Biochemist: The target is Regulator of ribonuclease activity A from Shewanella sediminis: MEYNTSELCDTYIDVVDVVEPMFSNYGGCNSFGGSISTIKCFEDNGLIAEALQQDGEGKVLLVDGGGSLRRALLDASIAQLAVDNKWEGIIIYGSVRDVDALEDLDIGIQALASIPVGADENSVGELEIPVNFGGVTFLPLDHVYADNTGIILSPEPLDME

The starting design is a 63-residue minibinder: SRLDDPEYRRELLEEIERYLRELGYPPKEIERIIEWMEENPEKAERYLEQLKEDKRQGIGFQR

In silico complex, binder last:
């Protein structure tokens, strides 16, 4: 499914929240959307890897990394798990690595920055709680839509037609 | 479970709200989170622990 966040904003102006413009696309899909599954973590990607091993069809994994850019929360091998399990996309409030490999994957990936240093793998953090970044509070099972223009959130699924 | 006790749940939500205010969350965002927690009380204790960790790390409401 291809999404246009500008058109969605125009159509659903009274419904959507707009995430502050701070993300870049690192993945192979220029647009994506779905129901969100949330993670809160800090410089640790164990829960991210665990979540992406589950069936992801129709879903976007949304990760609040606490604002740290110092260790990459996603690398090519973990992103391949998401592709294999049919995740629509991944949004990371934090950093990623292996960006040359990420751009070849058939998945949407948005993040703040890249850094070559990997994260801890101790699975510290929490799944499926509210998370906050970009001036927006994300509740589990809200819907997110992203393209190269931006990221928007809706409590209900939106139609592109 | 203590989550079946309405007084315990109320105190837990009040503590969550206090932490959210200390962390700089706008009132509209706090209202959304509290309403969600009222519908998902099994998540409230773990959420509070994450807010306490945010405070220890100096992480407030994130723009």
């Amino acid at each position: 499914m291809e999404y246009n966040t500008s058109e969605l904003c125009d159509t659903y102006i009274d419904v959507v929240d707009v995430v502050e413009p701070m993300f870049s696309n690192y993945g192979g899909c220029n647009s994506f959307g779905g129901s969100i599954s949330t993670i809160k973590c800090f410089e640790d990607n164990g829960l991210i890897a665990e979540a992406l091993q589950q069936d992801g069809e129709g879903k976007v994994l949304l990760v609040d990394g606490g604002g740290s850019l110092r260790r990459a929360l996603l690398d090519a091998s973990i992103a391949q798990l998401a592709v294999d399990n049919k995740w629509e996309g991944i949004i990371i409030y934090g950093s990623v690595r292996d960006v040359d490999a990420l751009e070849d994957l058939d998945i949407g990936i948005q993040a703040l920055a890249s850094i070559p240093v990997g994260a801890d793998e101790n699975s510290v953090g929490e799944l499926e709680i509210p998370v906050n970044f970009g001036g927006v509070t994300f509740l589990p099972l809200d819907h997110v839509y992203a393209d190269n223009t931006g990221i928007i959130l809706s409590p209900e699924p939106l139609d592109m037609e | 479970s203590r989550l079946d006790d309405p007084e315990y749940r109320r105190e837990l939500l009040e503590e969550i709200e206090r932490y959210l205010r200390e962390l700089g969350y706008p009132p509209k965002e706090i209202e959304r989170i509290i309403e969600w927690m009222e519908e998902n009380p099994e998540k409230a204790e773990r959420y509070l622990e994450q807010l306490k960790e945010d405070k220890r790390q100096g992480i407030g409401f994130q723009r």

How does it sit on the target?

Structural biologist: Its second helix lays I33, W36 and M37 around target P130, with W36 also reaching target L139 and P140. The third helix follows target E126 through P130, and the tail meets target Y93 and N132 through G135. All structures and outcomes here are computed, with no experimental test.

Biochemist: The first trial makes the binder edits R32->I and K43->N. What happens?

Structural biologist: R32 forms a salt bridge with target D142, and K43 hydrogen-bonds to the target's L127 backbone. The prediction hardly moves, so the start remains the current lead. I32 rests against target T137 and L139, and N43 bonds to the target's E128 backbone, perhaps compensating for the lost interactions.

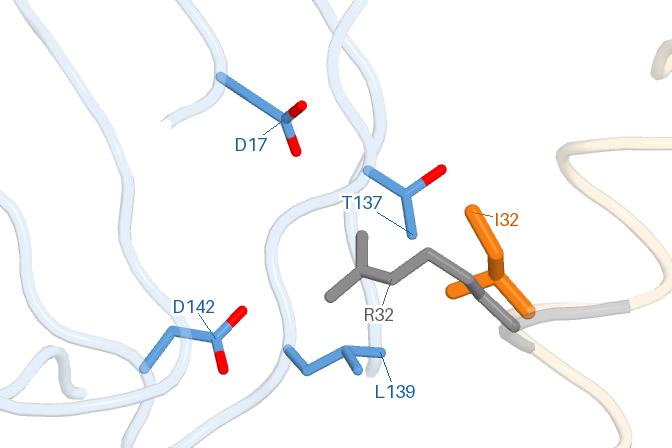
R32->I beside target T137, L139 and D142, with the old side chain gray, the new one orange and target residues blue. Each close-up shows one of several predicted models, with close polar atoms joined by dashes; only those that persist from model to model count as bonds in the text.

Biochemist: What about I59->L with R63->I?

Structural biologist: In the tail, I59 touches target G66, while R63 only grazes the surface. The pair comes out behind in the prediction. I63 gains contact with target E20 and G134, but L59 nearly loses G66, and binder E29 loses its bond to the target's T137 backbone. Those losses may outweigh the gain.

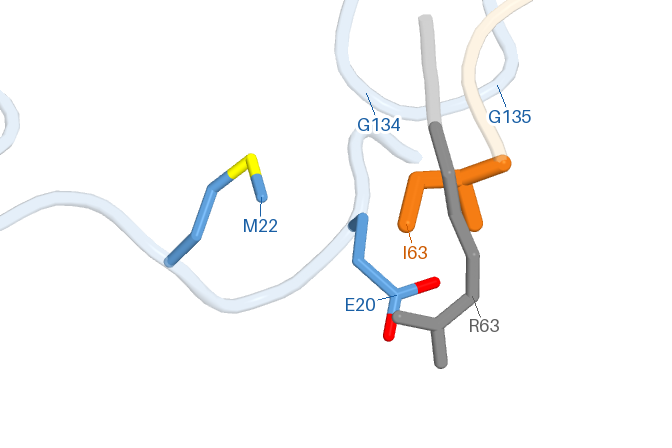
R63->I near target E20, M22, G134 and G135.

Biochemist: And F61->D with R63->M?

Structural biologist: F61 lies against target N132 and G135, near the loosely held R63. Predicted stability is about the same, and neither edit is kept. Neither new residue holds a steady contact, suggesting that the ring is dispensable in this setting.

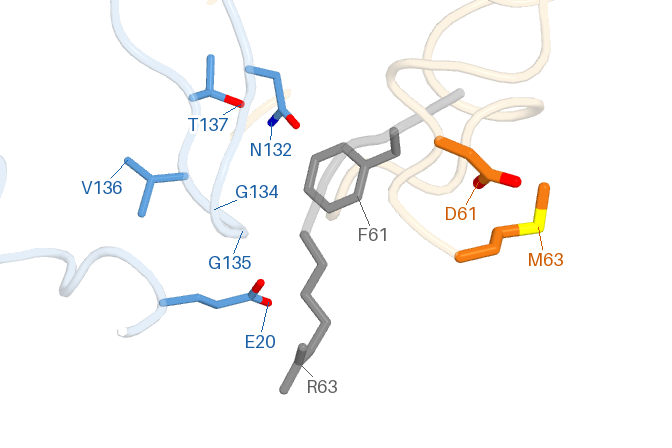
F61->D and R63->M near target E20, N132 and G135.

Biochemist: How do M37->L and Q50->S fare?

Structural biologist: M37 touches target P130, and Q50, in the third helix, touches target E126 and I129. The prediction is level, leaving the start in place. L37 lets go of the target, while S50 contacts target K40 and bonds to it through its own backbone, possibly an even trade.

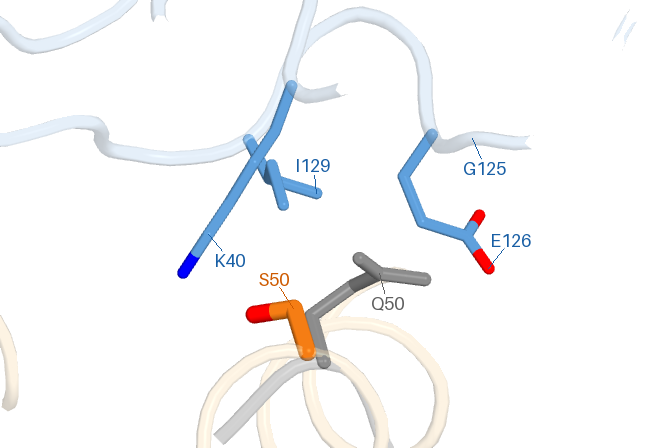
Q50->S among target K40, E126 and I129.

Biochemist: What does Q62->W do alone?

Structural biologist: Q62 ties the tail down through hydrogen bonds to target Y93, N132, G134 and G135. Replacing it is predicted to stabilize the complex, and this becomes the current lead. W62 itself has no steady contact. However, binder F61 now bonds through its backbone to target N132, and binder R63 pairs with target D64 and bonds to the N132 and G134 backbone, despite nearing positive target K40. The gain may come from this rearranged tail.

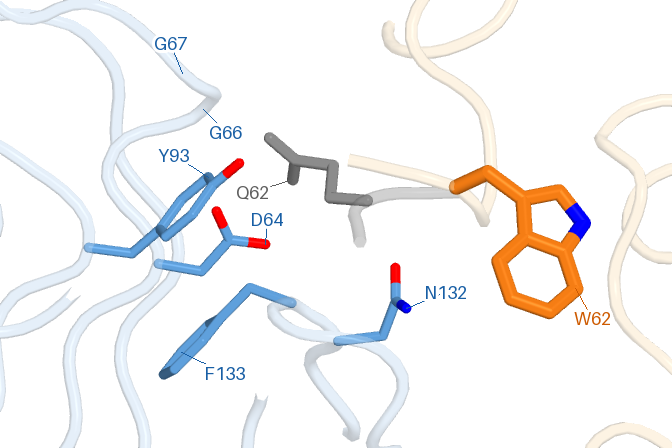
Q62->W with target D64, Y93, N132 and F133.

Biochemist: With W62 carried forward, what about F61->Y?

Structural biologist: F61 still sits against target N132 and G135. Adding the hydroxyl makes little predicted difference and is not kept. Y61 gains a hydrogen bond to the target's G135 backbone, but binder Y25 and R32 lose bonds, which may cancel the benefit.

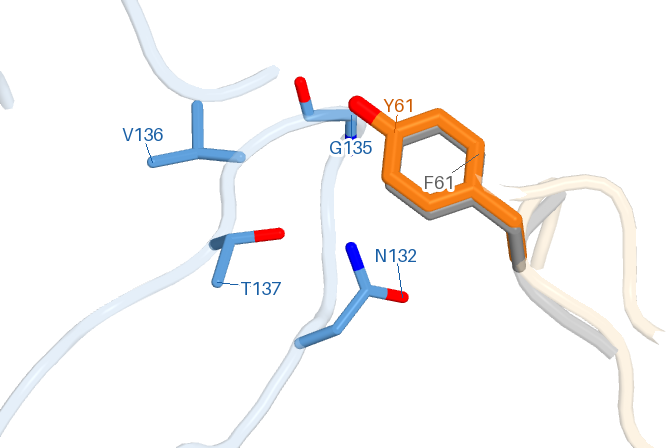
F61->Y beside target N132, G135 and V136.

Biochemist: And M37->L with Y47->M?

Structural biologist: Both original residues touch target P130, and Y47, from the third helix, also covers target I129. These edits are predicted to destabilize the complex. L37 loses contact, while M47 keeps both partners. A flexible methionine may cover this nonpolar patch less well than a ring, though the trial doesn't separate the edits.

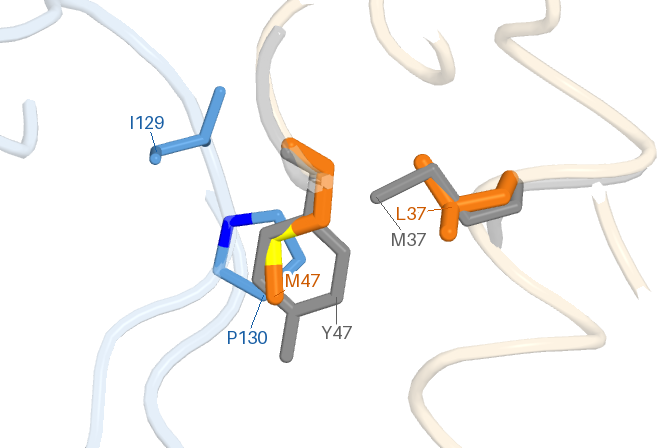
Y47->M and M37->L around target I129 and P130.

Biochemist: What follows from W36->Q and K43->F?

Structural biologist: W36 spans target P130, L139 and P140, while K43 meets target L127 and E128. This design comes out far behind in the prediction. Q36 keeps L139 and bonds to the P140 backbone but leaves P130; F43 keeps E128 but cannot make lysine's hydrogen bond. Losing the broad indole ring over those prolines is a plausible cost.

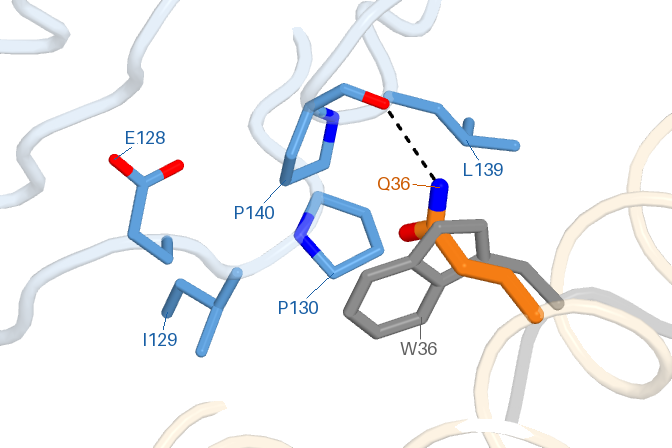
W36->Q with target P130, L139 and P140.

Biochemist: How about W36->K with R63->N?

Structural biologist: W36 covers that same patch, and R63 holds target D64, Y93, N132 and G134. A large destabilization is predicted. K36 only skims target P140 and L141, and N63 merely brushes Y93. Charged lysine probably suits the nonpolar patch poorly, but the lost tail contacts could matter too.

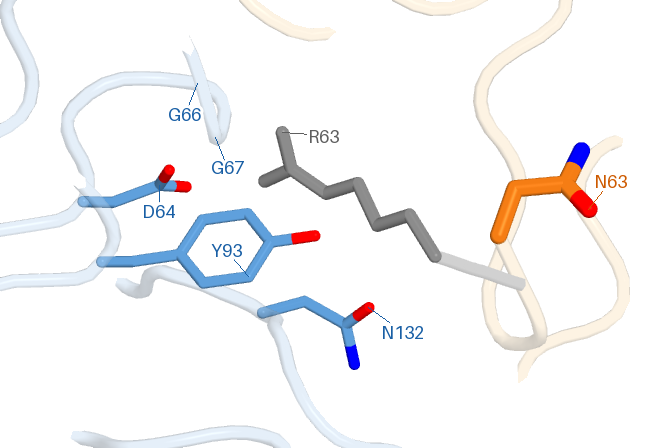
R63->N near target D64, Y93 and N132.

Biochemist: What happens when F61->Y accompanies E29->D?

Structural biologist: E29, in the second helix, hydrogen-bonds to target T137, and F61 meets target N132 and G135. The pair comes out ahead in the prediction and joins W62 in the current lead. The shorter D29 keeps the bond and also nestles against T137, while Y61 bonds to the backbone of target G135 and V136. Since F61->Y alone was neutral, the benefit probably needs D29, by itself or in combination.

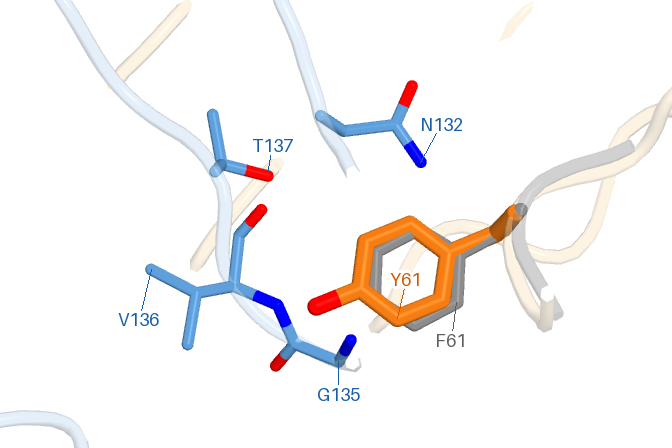
F61->Y with target N132, G135, V136 and T137.

Biochemist: From there, what do K28->R and K43->Q do?

Structural biologist: K28, also in the second helix, pairs with target D17, and K43 bonds to the target's L127 backbone. The prediction puts this variant behind. R28 preserves the salt bridge, Q43 bonds to the target's E128 backbone instead, and binder R63 loses its bond to target G134. These modest shifts don't clearly explain the result.

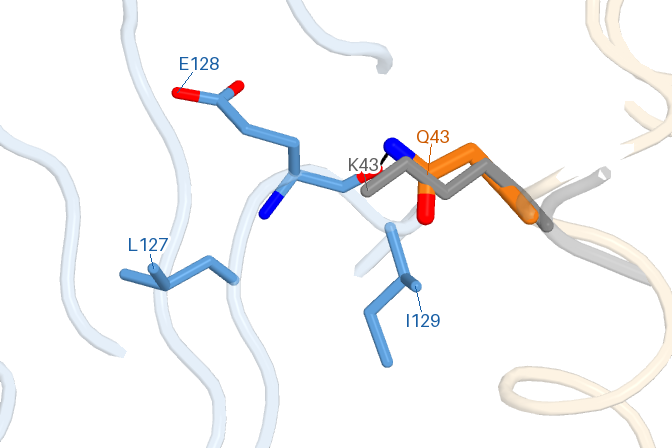
K43->Q beside target L127, E128 and I129.

Biochemist: And Q50->D with the reversal W62->Q?

Structural biologist: Here Q50 touches target K40, E126 and I129, and W62 touches target G135. The prediction is roughly a tie, so the current lead stands. Q62 recovers its hydrogen-bond network, but D50 hardly reaches the target and binder Y47 loses target I129. Gains in the tail may offset losses along the helix.

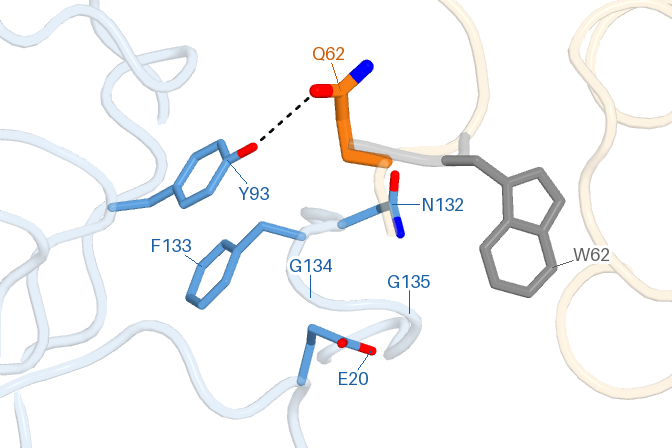
W62->Q among target Y93 and N132 through G135.

Biochemist: What about R21->K with M37->L?

Structural biologist: R21, in the first helix, has no steady target contact, while M37 touches target P130. Predicted stability holds, and neither edit is adopted. K21 and L37 both lack lasting contacts, suggesting that the methionine contributes little.

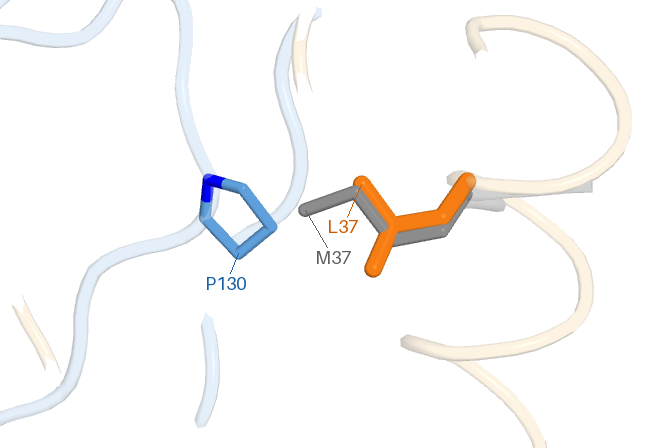
M37->L next to target P130.

Biochemist: And E31->R with Q50->S?

Structural biologist: E31, in the second helix, has no regular partner on the target; Q50 meets target K40, E126 and I129. This one draws level in the prediction and is set aside. R31 stays free, and S50 again bonds through its backbone to K40, perhaps making up for its shorter reach.

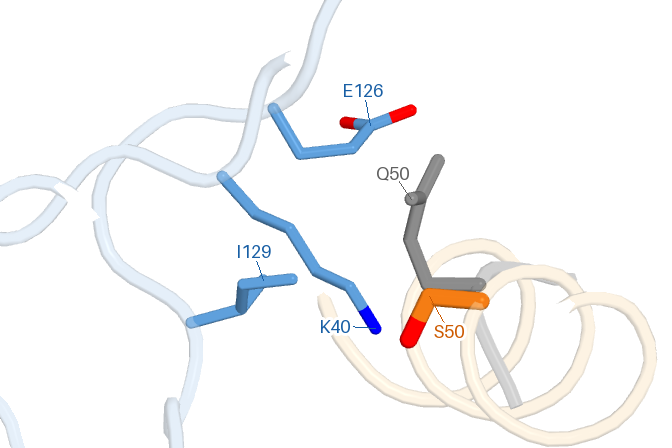
Q50->S near target K40, E126 and I129.

Biochemist: How do R46->H and Y47->L fare?

Structural biologist: R46 forms a salt bridge with target E126, and neighboring Y47 covers target I129 and P130. Together the edits are predicted to destabilize the complex. H46 hydrogen-bonds to E126 instead, L47 retains only P130, and binder R63 loses its pairing with target D64. Reduced nonpolar coverage may contribute, consistent with the earlier setback involving this ring.

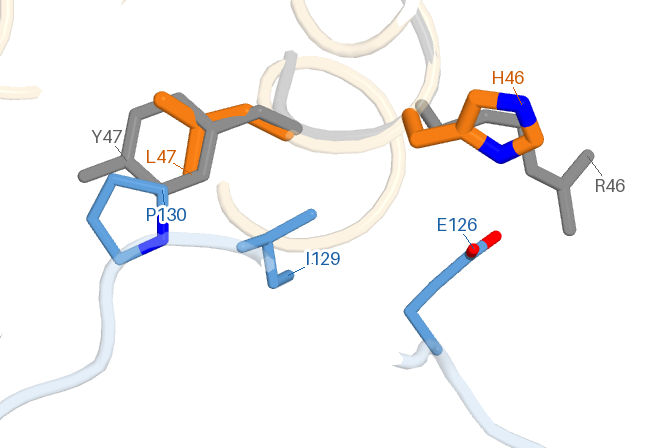
R46->H and Y47->L against target E126, I129 and P130.

Biochemist: What about R46->I with W62->Q?

Structural biologist: R46 pairs with target E126, and W62 leans on target G135. The design comes out slightly ahead in the prediction and becomes the current lead. I46 stays against E126 without a salt bridge, while Q62 again bonds to target Y93, N132, G134 and G135. That network may help, but the same reversal tied when paired with Q50->D, so neither edit earns sole credit.

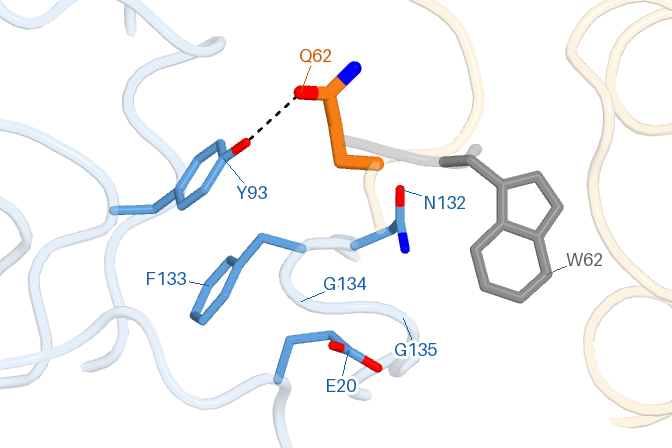
W62->Q with target Y93, N132, F133, G134 and G135.

Biochemist: On that background, what do E7->R and Q50->S do?

Structural biologist: E7, in the first helix, lacks a steady contact, and Q50 now touches only target E126. No appreciable change is predicted, so the current lead stays. R7 finds no partner and S50 just brushes target K40 and I129, suggesting that neither position bears much load.

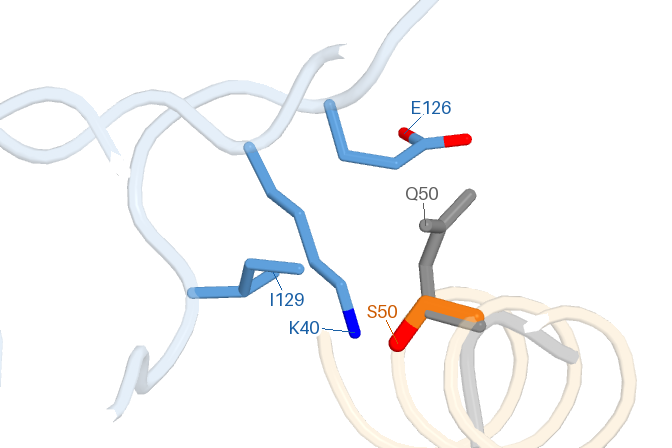
Q50->S beside target K40, E126 and I129.

Biochemist: And K43->Q with Q50->D?

Structural biologist: K43 meets target L127 and E128, and Q50 rests on target E126. The prediction is again about even, and the edits are not kept. Q43 bonds to the backbone of L127 and E128, and D50 forms a salt bridge with target K40. Binder Q62 loses target Y93 and F133, possibly offsetting those gains.

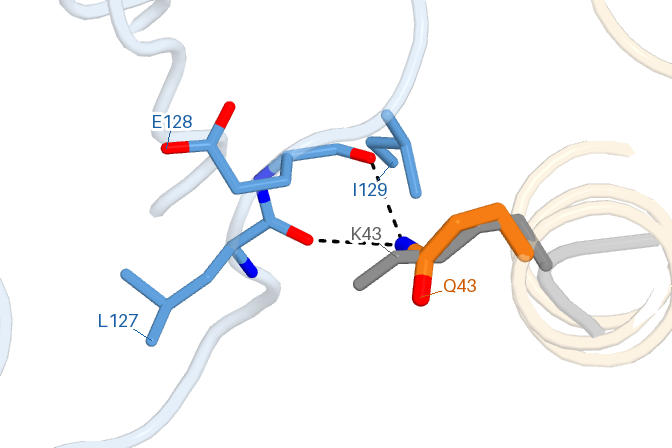
K43->Q along target L127, E128 and I129.

Biochemist: Which design is best overall?

Structural biologist: The one carrying E29->D, R46->I and F61->Y, with position 62 back to glutamine. It comes out far ahead of the start in the prediction: SRLDDPEYRRELLEEIERYLRELGYPPKDIERIIEWMEENPEKAEIYLEQLKEDKRQGIGYQR

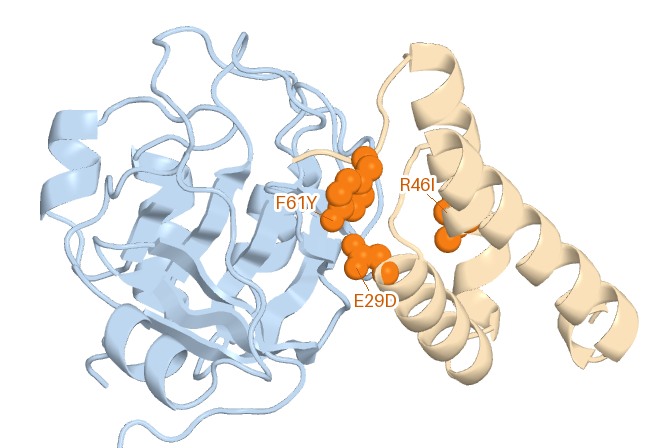
The final complex, with the target pale blue, the binder pale orange and side chains that differ from the start as orange spheres.

Biochemist: So what does this target want from a binder?

Structural biologist: The predictions favor aromatic cover around target P130, with binder W36 extending to target L139 and P140, and binder Y47 to target I129. They also favor binder D29 and Y61 together, a short acid and a hydroxyl-bearing ring that hydrogen-bond along target G135 through T137. Every successive lead has a tail that bonds around target N132 and G134, through binder Q62 or R63.

Binder positions 37 and 50 appear tolerant, and the salt bridges from positions 32 and 46 look replaceable by isoleucine contacts. An added hydrogen bond or salt bridge does not guarantee a predicted gain. The edits to avoid are polar or charged replacements for W36 and, less strongly, nonaromatic replacements for Y47, though both warnings rest on paired edits.